An aspartate on one of the target's strands lay within reach of both helices of the starting binder, a 63-residue minibinder. The target was a CENP-V/GFA domain-containing protein from Emcibacter.

Target sequence: MTSYAHHGRCHCGNIDYDFVTSKPVTEFAVRQCGCTYCTKQRARYVADPSGELRITYADEDQVGRYRFGQKTADFIFCARCGVAPFVLCETEGQFFGIINTNSLDEADRVPAPEAPHDFDDEDSGDRLARRRKNWIGRVIINSAT

Starting binder sequence: SYRELNRELIREYKAIQRLLQRIRREYGDSMTEEQEELLNEAFVANSDFKFAMAQLIQALAKQ

Computed backbone of the complex, before any changes:
Amino acid sequence: MTSYAHHGRCHCGNIDYDFVTSKPVTEFAVRQCGCTYCTKQRARYVADPSGELRITYADEDQVGRYRFGQKTADFIFCARCGVAPFVLCETEGQFFGIINTNSLDEADRVPAPEAPHDFDDEDSGDRLARRRKNWIGRVIINSAT
Amino acid sequence: SYRELNRELIREYKAIQRLLQRIRREYGDSMTEEQEELLNEAFVANSDFKFAMAQLIQALAKQ
């Protein structure tokens, strides 16, 4: 079984992560979200439901959390440098995540996005079910503070 | 301080990461499947070490 560890971070390093998955970067299934927030960031996302996202915050006081719409997910950004590396959803005591591929060290090797997805009419129950199925299901957060 | 330990950990992780990325850049096109697997294992090992150390530092900070 082949395993890959893909590193990413915000610009200043306050938010640091590894994405452990069975896929090399060139095989990522990249999604582009059409909502107005993600469009402003030109954000592109990758996940793997069997993968693991290992997060380290050097200074958690400098970690921002933005919610909008149904407010079912935290768009995590660094308050020091402004970069938003991933989105997290906590439900039933478990974190799920997707990674903004622009924050990966190897962002330049990430494939072009798949066809856009429109989730504007999705209710919160369907949205949470989709995340449980498709998002990274093993998220571990370490904080020095 | 524990923040200082985390900064040092990340610095050491990045140094090894640069070595691994250099190996991939310089030799990747000529690697056998077995050599690719060993390189991937090294990337995972570097991540595992960083993760284990980060957990240790966090546990020490909770004392």

That aspartate, Asp18, formed hydrogen bonds with binder Tyr13 and Ser47 and a salt bridge with binder Lys50. Nearby, binder Asp48 paired with target Arg54, and binder Phe51 rested against target Arg54 and Ile140. All structures and outcomes described here were computed, and none was confirmed by experiment. Each trial made substitutions in the best design so far and was compared with it.

## Trial 1

Changing glutamine 17 to leucine, in the binder's first helix, was predicted to strengthen binding greatly. Glutamine had only grazed target His7, whereas leucine packed against it, suggesting that a nonpolar side chain suited the histidine ring. The binder also shifted: its Asn6 gained hydrogen bonds to target Asn142 and the Ser143 backbone, its Ile10 settled against target Thr56, and its Tyr13 left His7. Leu17 was carried forward.

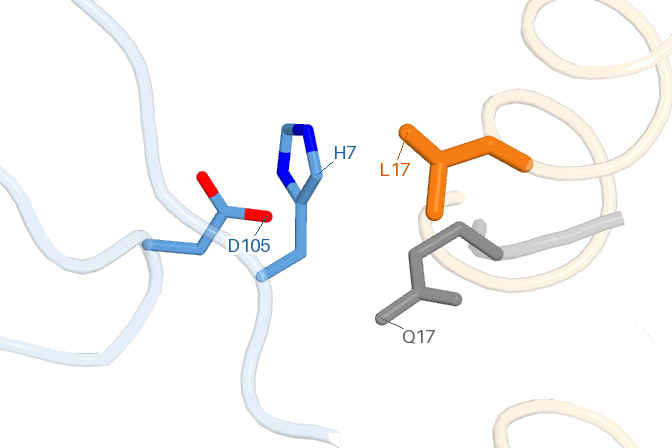
Glutamine 17 to leucine near target His7 and Asp105, with the old side chain gray, the new one orange and target residues blue. These views use one predicted model apiece and draw its polar contacts as dashes; only those that persist from model to model count as bonds in the text.

## Trial 2

With lysine 14 changed to arginine in the first helix, the design came out far behind in the prediction. Arginine kept the hydrogen bond to the target's Gly13 backbone and added a salt bridge to Asp16, but lay close to the positive charge of target Arg9. The pose shifted, and binder Asn6 lost its hydrogen bonds. Repulsion and displacement may have outweighed the new bridge in this design, which was set aside.

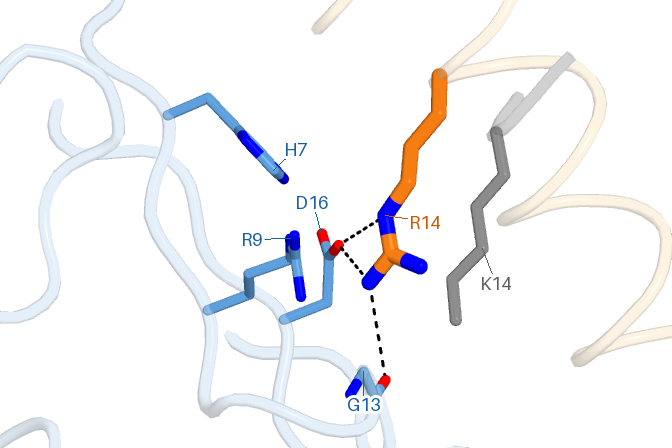
Lysine 14 to arginine, with target His7, Arg9, Gly13 and Asp16.

## Trial 3

Combining lysine 14 to arginine with lysine 50 to tyrosine, in the second helix, improved predicted binding. Arg14 again reached target Gly13 and Asp16, this time without the close approach to Arg9 or a shift in pose. Tyr50 hydrogen-bonded to target Thr56 and Asn142, as Lys50 had by this stage, and binder Arg7 gained a hydrogen bond to the target's Ala144 backbone.

Only Tyr50 separated this design from that of trial 2, so it made the difference when Arg14 was present. Its rigid ring may have steadied a pose that suited the arginine, although it was never tried with Lys14. Both substitutions were carried forward.

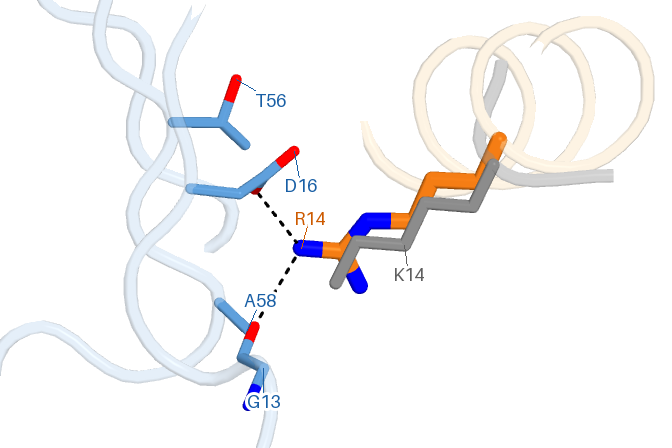
Lysine 14 to arginine, with target Gly13, Asp16, Thr56 and Ala58.

## Trial 4

Changing tyrosine 2 to proline and glutamine 55 to glutamate left predicted binding about the same. Neither position, one in each helix, had a stable contact with the target before or after. Binder Arg7 lost its hydrogen bond to target Ala144 at no evident cost. The pair was not kept.

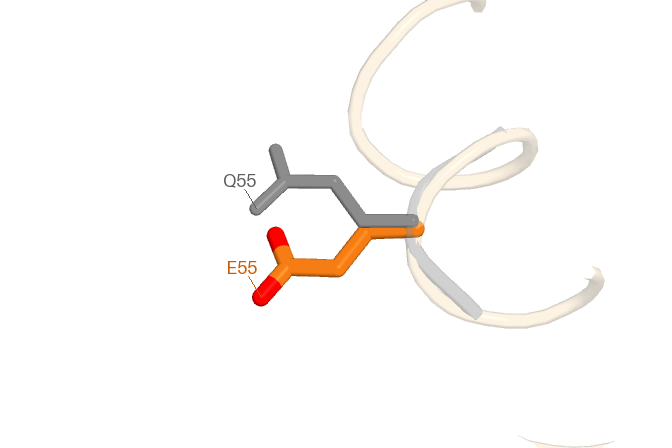
Glutamine 55 to glutamate, with no target residue close enough to draw.

## Trial 5

Alanine 59 to lysine and lysine 62 to alanine together came out about level in the prediction and were not retained. They moved a positive charge along the end of the second helix without engaging the target. Binder Phe51 lost its packing against target Asn142, apparently a dispensable contact.

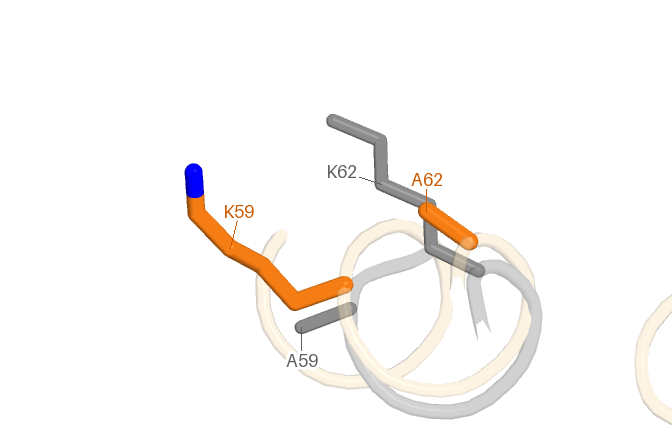
Alanine 59 to lysine and lysine 62 to alanine, with no target residue in drawing range.

## Trial 6

Predicted binding was essentially unchanged by arginine 3 to lysine, early in the first helix. Arginine had brushed target Ala144 and Thr145, and lysine brushed only Thr145, so little contact was at stake. Arg3 stayed.

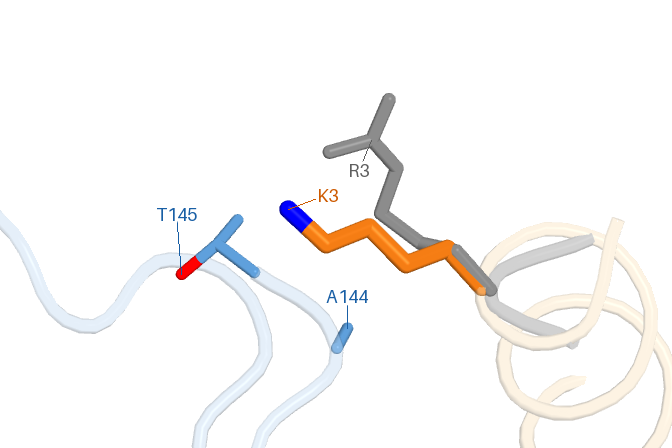
Arginine 3 to lysine, with target Ala144 and Thr145.

## Trial 7

Arginine 25 to lysine was neither favored nor disfavored by the calculation. This first-helix substitution preserved the positive charge, and neither side chain held a contact with the target. It was not kept.

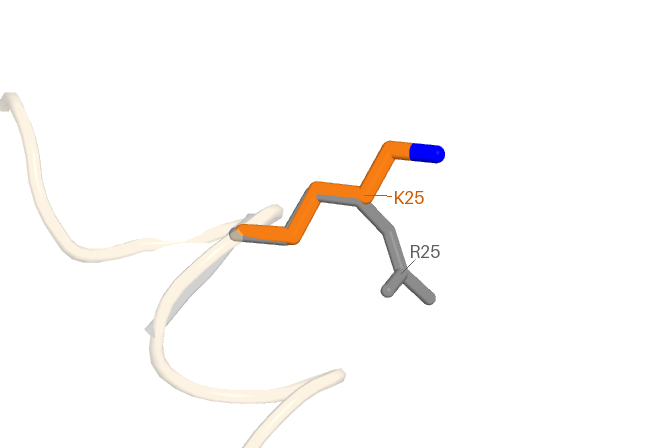
Arginine 25 to lysine, with no target residue near enough to show.

## Trial 8

Glutamine 55 to glutamate, tried alone, made no appreciable difference to predicted binding. The added negative charge on the second helix found no steady partner on the target, in agreement with trial 4, and Gln55 remained.

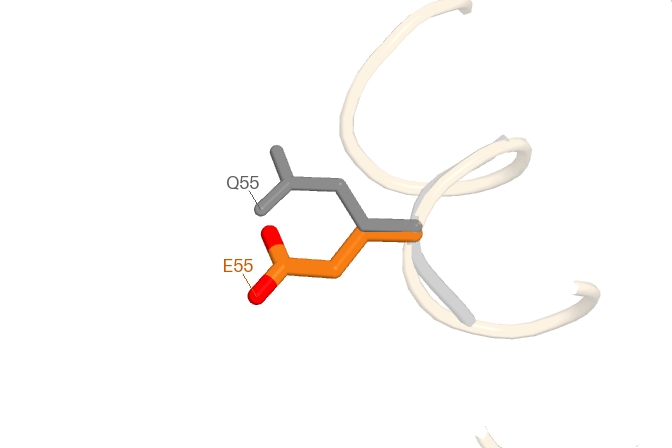
Glutamine 55 to glutamate, with the target out of drawing range.

## Trial 9

Changing both arginine 7 and arginine 14 to glutamate was predicted to weaken binding. In the first helix, Arg7 had packed against target Ala144 and hydrogen-bonded to its backbone, whereas Glu7 scarcely reached it. Glu14 lost the hydrogen bond to target Gly13 and the salt bridge to Asp16.

Glutamate cannot donate a hydrogen bond to a backbone carbonyl and would be expected to repel an aspartate. Either substitution could have contributed, since neither was tried alone. Both arginines were retained.

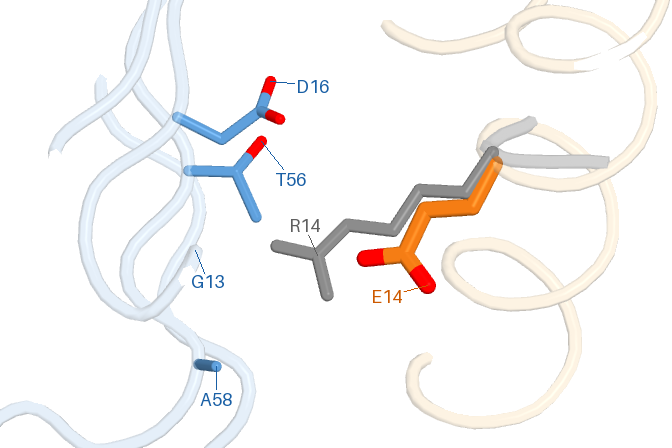
Arginine 14 to glutamate, with target Gly13, Asp16, Thr56 and Ala58.

## Trial 10

Alanine 59 to lysine on its own left the prediction about where it had been and was not adopted. The longer side chain, late in the second helix, made no lasting target contact. As in trial 5, binder Phe51 came away from target Asn142 without a clear penalty.

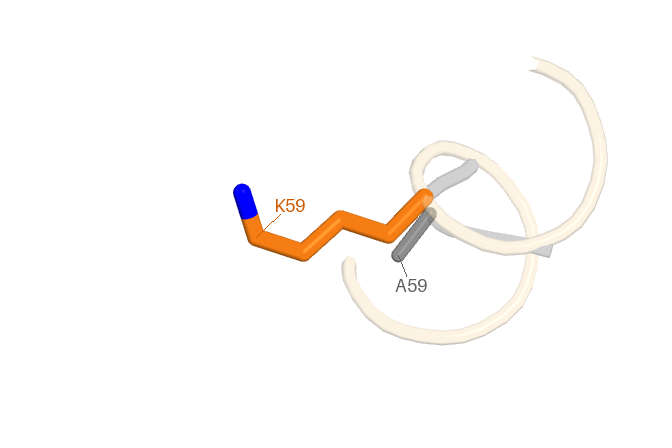
Alanine 59 to lysine, with no target residue close enough to draw.

## Trial 11

Isoleucine 10 to threonine, together with serine 47 to histidine, was strongly disfavored by the calculation. Ile10, in the first helix, had packed against target Thr56 and Ala144. Ser47, in the second, had sat against target Asp18 and hydrogen-bonded to it and to Arg54.

The variant could not be placed reliably on the target, so its contacts were unknown. Histidine may have been too bulky for the serine's place, or threonine may have offered too little nonpolar surface, and the trial did not separate these possibilities. Both were discarded.

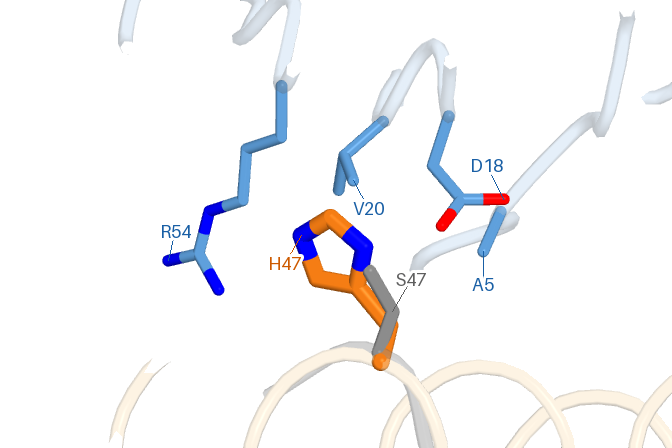
Serine 47 to histidine, with target Ala5, Asp18, Val20 and Arg54.

## Trial 12

After arginine 7 was changed to lysine, predicted binding held about steady. Lysine still lay against target Ala144 but lacked the backbone hydrogen bond. As in trial 4, that bond from the first helix appeared to matter little. Arg7 stayed in place.

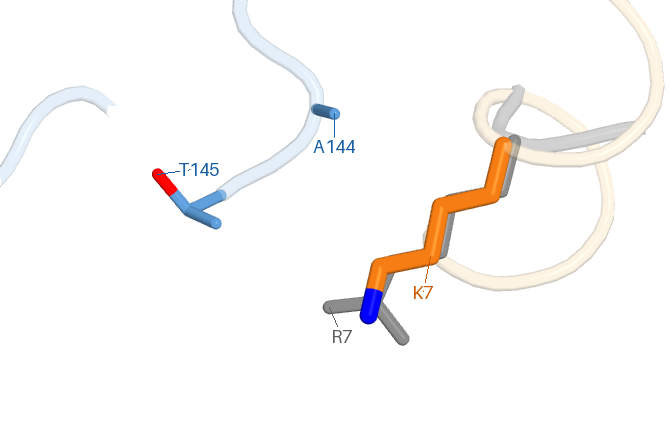
Arginine 7 to lysine, with target Ala144 and Thr145.

## Trial 13

Tyrosine 2 to proline alone came out roughly even in the prediction and was not kept. Neither residue engaged the target. Proline disrupts the middle of a helix but is often accepted in its first turn, which may explain the tolerance here.

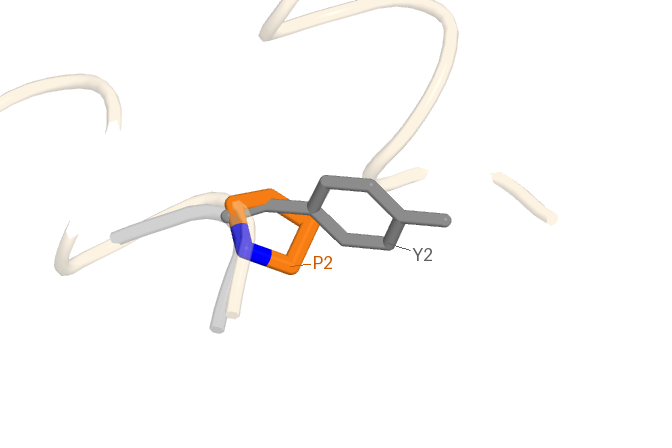
Tyrosine 2 to proline, with no target residue in drawing range.

## Trial 14

Pairing tyrosine 2 to proline with arginine 3 to lysine had no clear effect on predicted binding. At the start of the first helix, Pro2 had no stable target contact and Lys3 only skimmed target Thr145, matching their separate trials. Neither was carried forward.

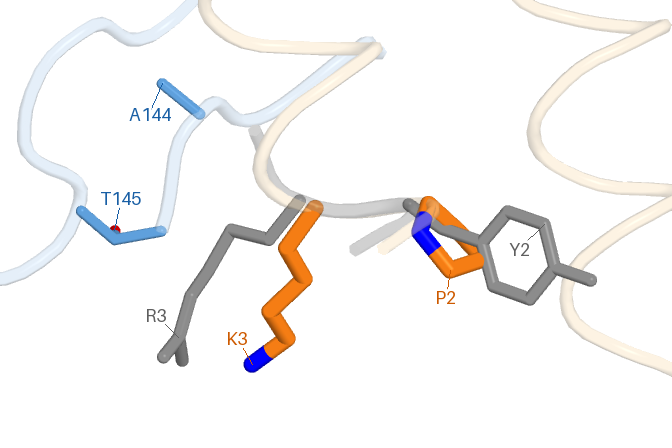
Arginine 3 to lysine and tyrosine 2 to proline, with target Ala144 and Thr145.

## Trial 15

The calculation showed no real preference when arginine 25 was changed to lysine and lysine 62 to alanine. These positions, late in the first and second helices respectively, lacked steady target contacts in either form. The best design so far stood.

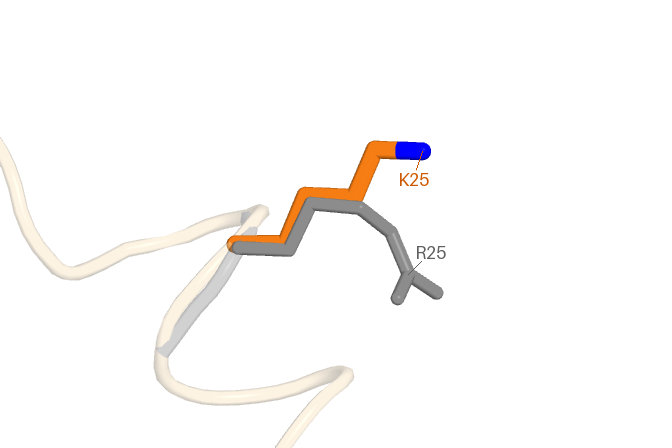
Arginine 25 to lysine, with the target too distant to draw.

## Trial 16

Tyrosine 13 to lysine, in the first helix, left predicted binding much the same. A hydrogen bond to target Asp18 gave way to salt bridges with Asp16 and Asp18, and in a shifted pose binder Arg3 paired with target Asp59 and Asp61. However, binder Asn6 and Arg7 lost their hydrogen bonds to the target segment from Asn142 to Ala144. The gains and losses may have cancelled, and Tyr13 was retained.

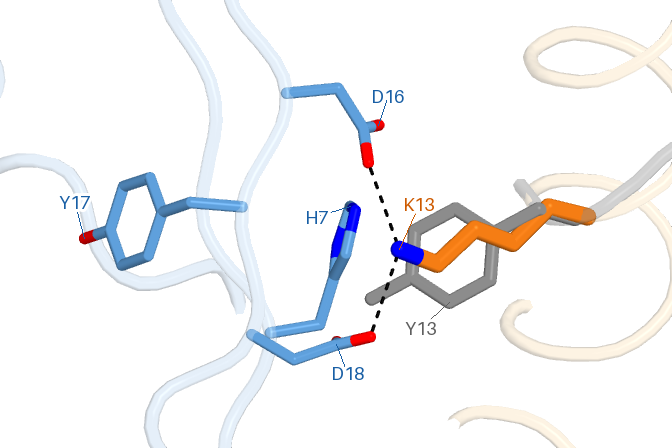
Tyrosine 13 to lysine, with the old binder laid onto the new pose beside target His7, Asp16, Tyr17 and Asp18.

## Trial 17

Tyrosine 2 to proline combined with glutamate 12 to glutamine was about neutral in the prediction. Neither first-helix position made a persistent contact with the target, before or after, and the pair was set aside.

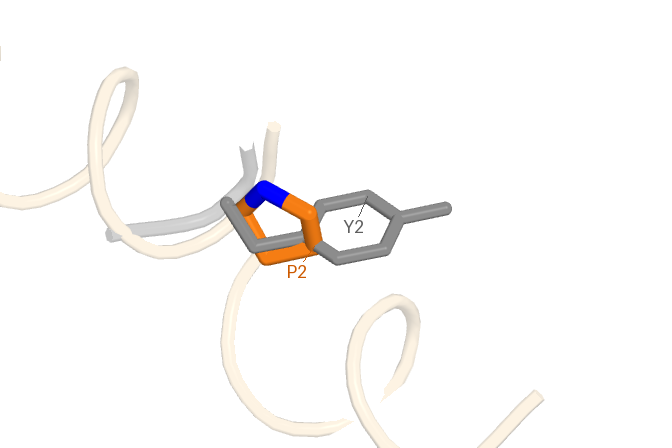
Tyrosine 2 to proline, with no target residue near enough to show.

## Trial 18

Glutamate 12 to glutamine by itself left predicted binding effectively unchanged. The charge removed from the first helix had no steady partner on the target, and the amide found none. Glu12 remained.

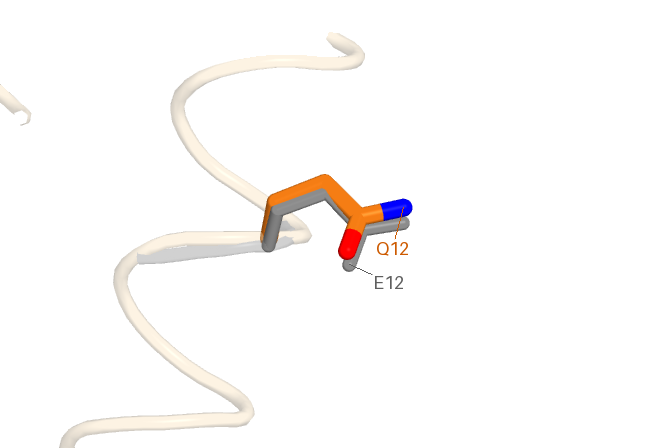
Glutamate 12 to glutamine, with no target residue close enough to draw.

## Trial 19

Changing phenylalanine 43 to tyrosine, in the second helix, reduced predicted binding. Both rings made only glancing contact with target Ala5, so the contacts did not explain the result. One possibility was that the added hydroxyl lost access to water without gaining a partner. Phe43 was kept.

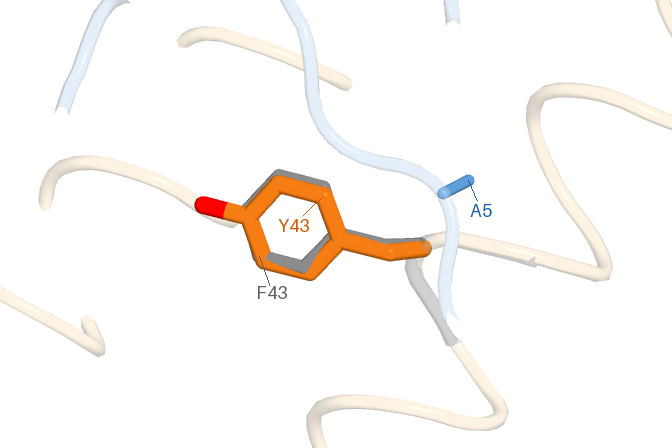
Phenylalanine 43 to tyrosine, with target Ala5.

## The resulting design

The best design overall came from trial 3 and carried glutamine 17 to leucine, lysine 14 to arginine and lysine 50 to tyrosine. It came out far ahead of the starting binder in the prediction, and its interface was modelled with confidence.

Final binder sequence: SYRELNRELIREYRAILRLLQRIRREYGDSMTEEQEELLNEAFVANSDFYFAMAQLIQALAKQ

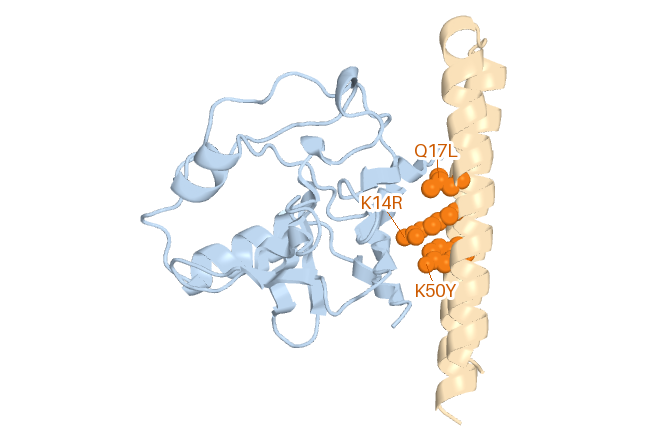
The final complex, with the target pale blue, the binder pale orange and side chains that differ from the start as orange spheres.

## What the predictions favored

On the first helix, the predictions favored a nonpolar leucine at position 17 against target His7. They favored Arg14, reaching target Gly13 and Asp16, only when accompanied by Tyr50, whose aromatic side chain hydrogen-bonded to target Thr56 and Asn142. They also favored keeping nonpolar Ile10 against target Thr56 and Ala144 and small, polar Ser47 beside target Asp18 and Arg54, although these were only tested together. Position 7 accepted either long, basic side chain against target Ala144, and position 13 accepted tyrosine or lysine facing target Asp18.

Other parts of the modelled interface were never varied. Binder Asn6 hydrogen-bonded to target Asn142 and Ser143, and binder Gln21, Arg24 and Asp48 supplied polar or oppositely charged partners for target Asp105, Glu106 and Arg54, respectively. Binder Asn40 and Val44 packed around target Tyr4, and binder Phe51 and Ala54 around target Asn142.

The calculation argued against Arg14 without Tyr50, glutamates at both 7 and 14, Thr10 combined with His47, and tyrosine in place of Phe43. Substitutions at binder positions 2, 3, 12, 25, 55, 59 and 62, which had little or no target contact, brought no predicted benefit. New salt bridges did not improve predicted binding when the pose shifted and existing hydrogen bonds were lost.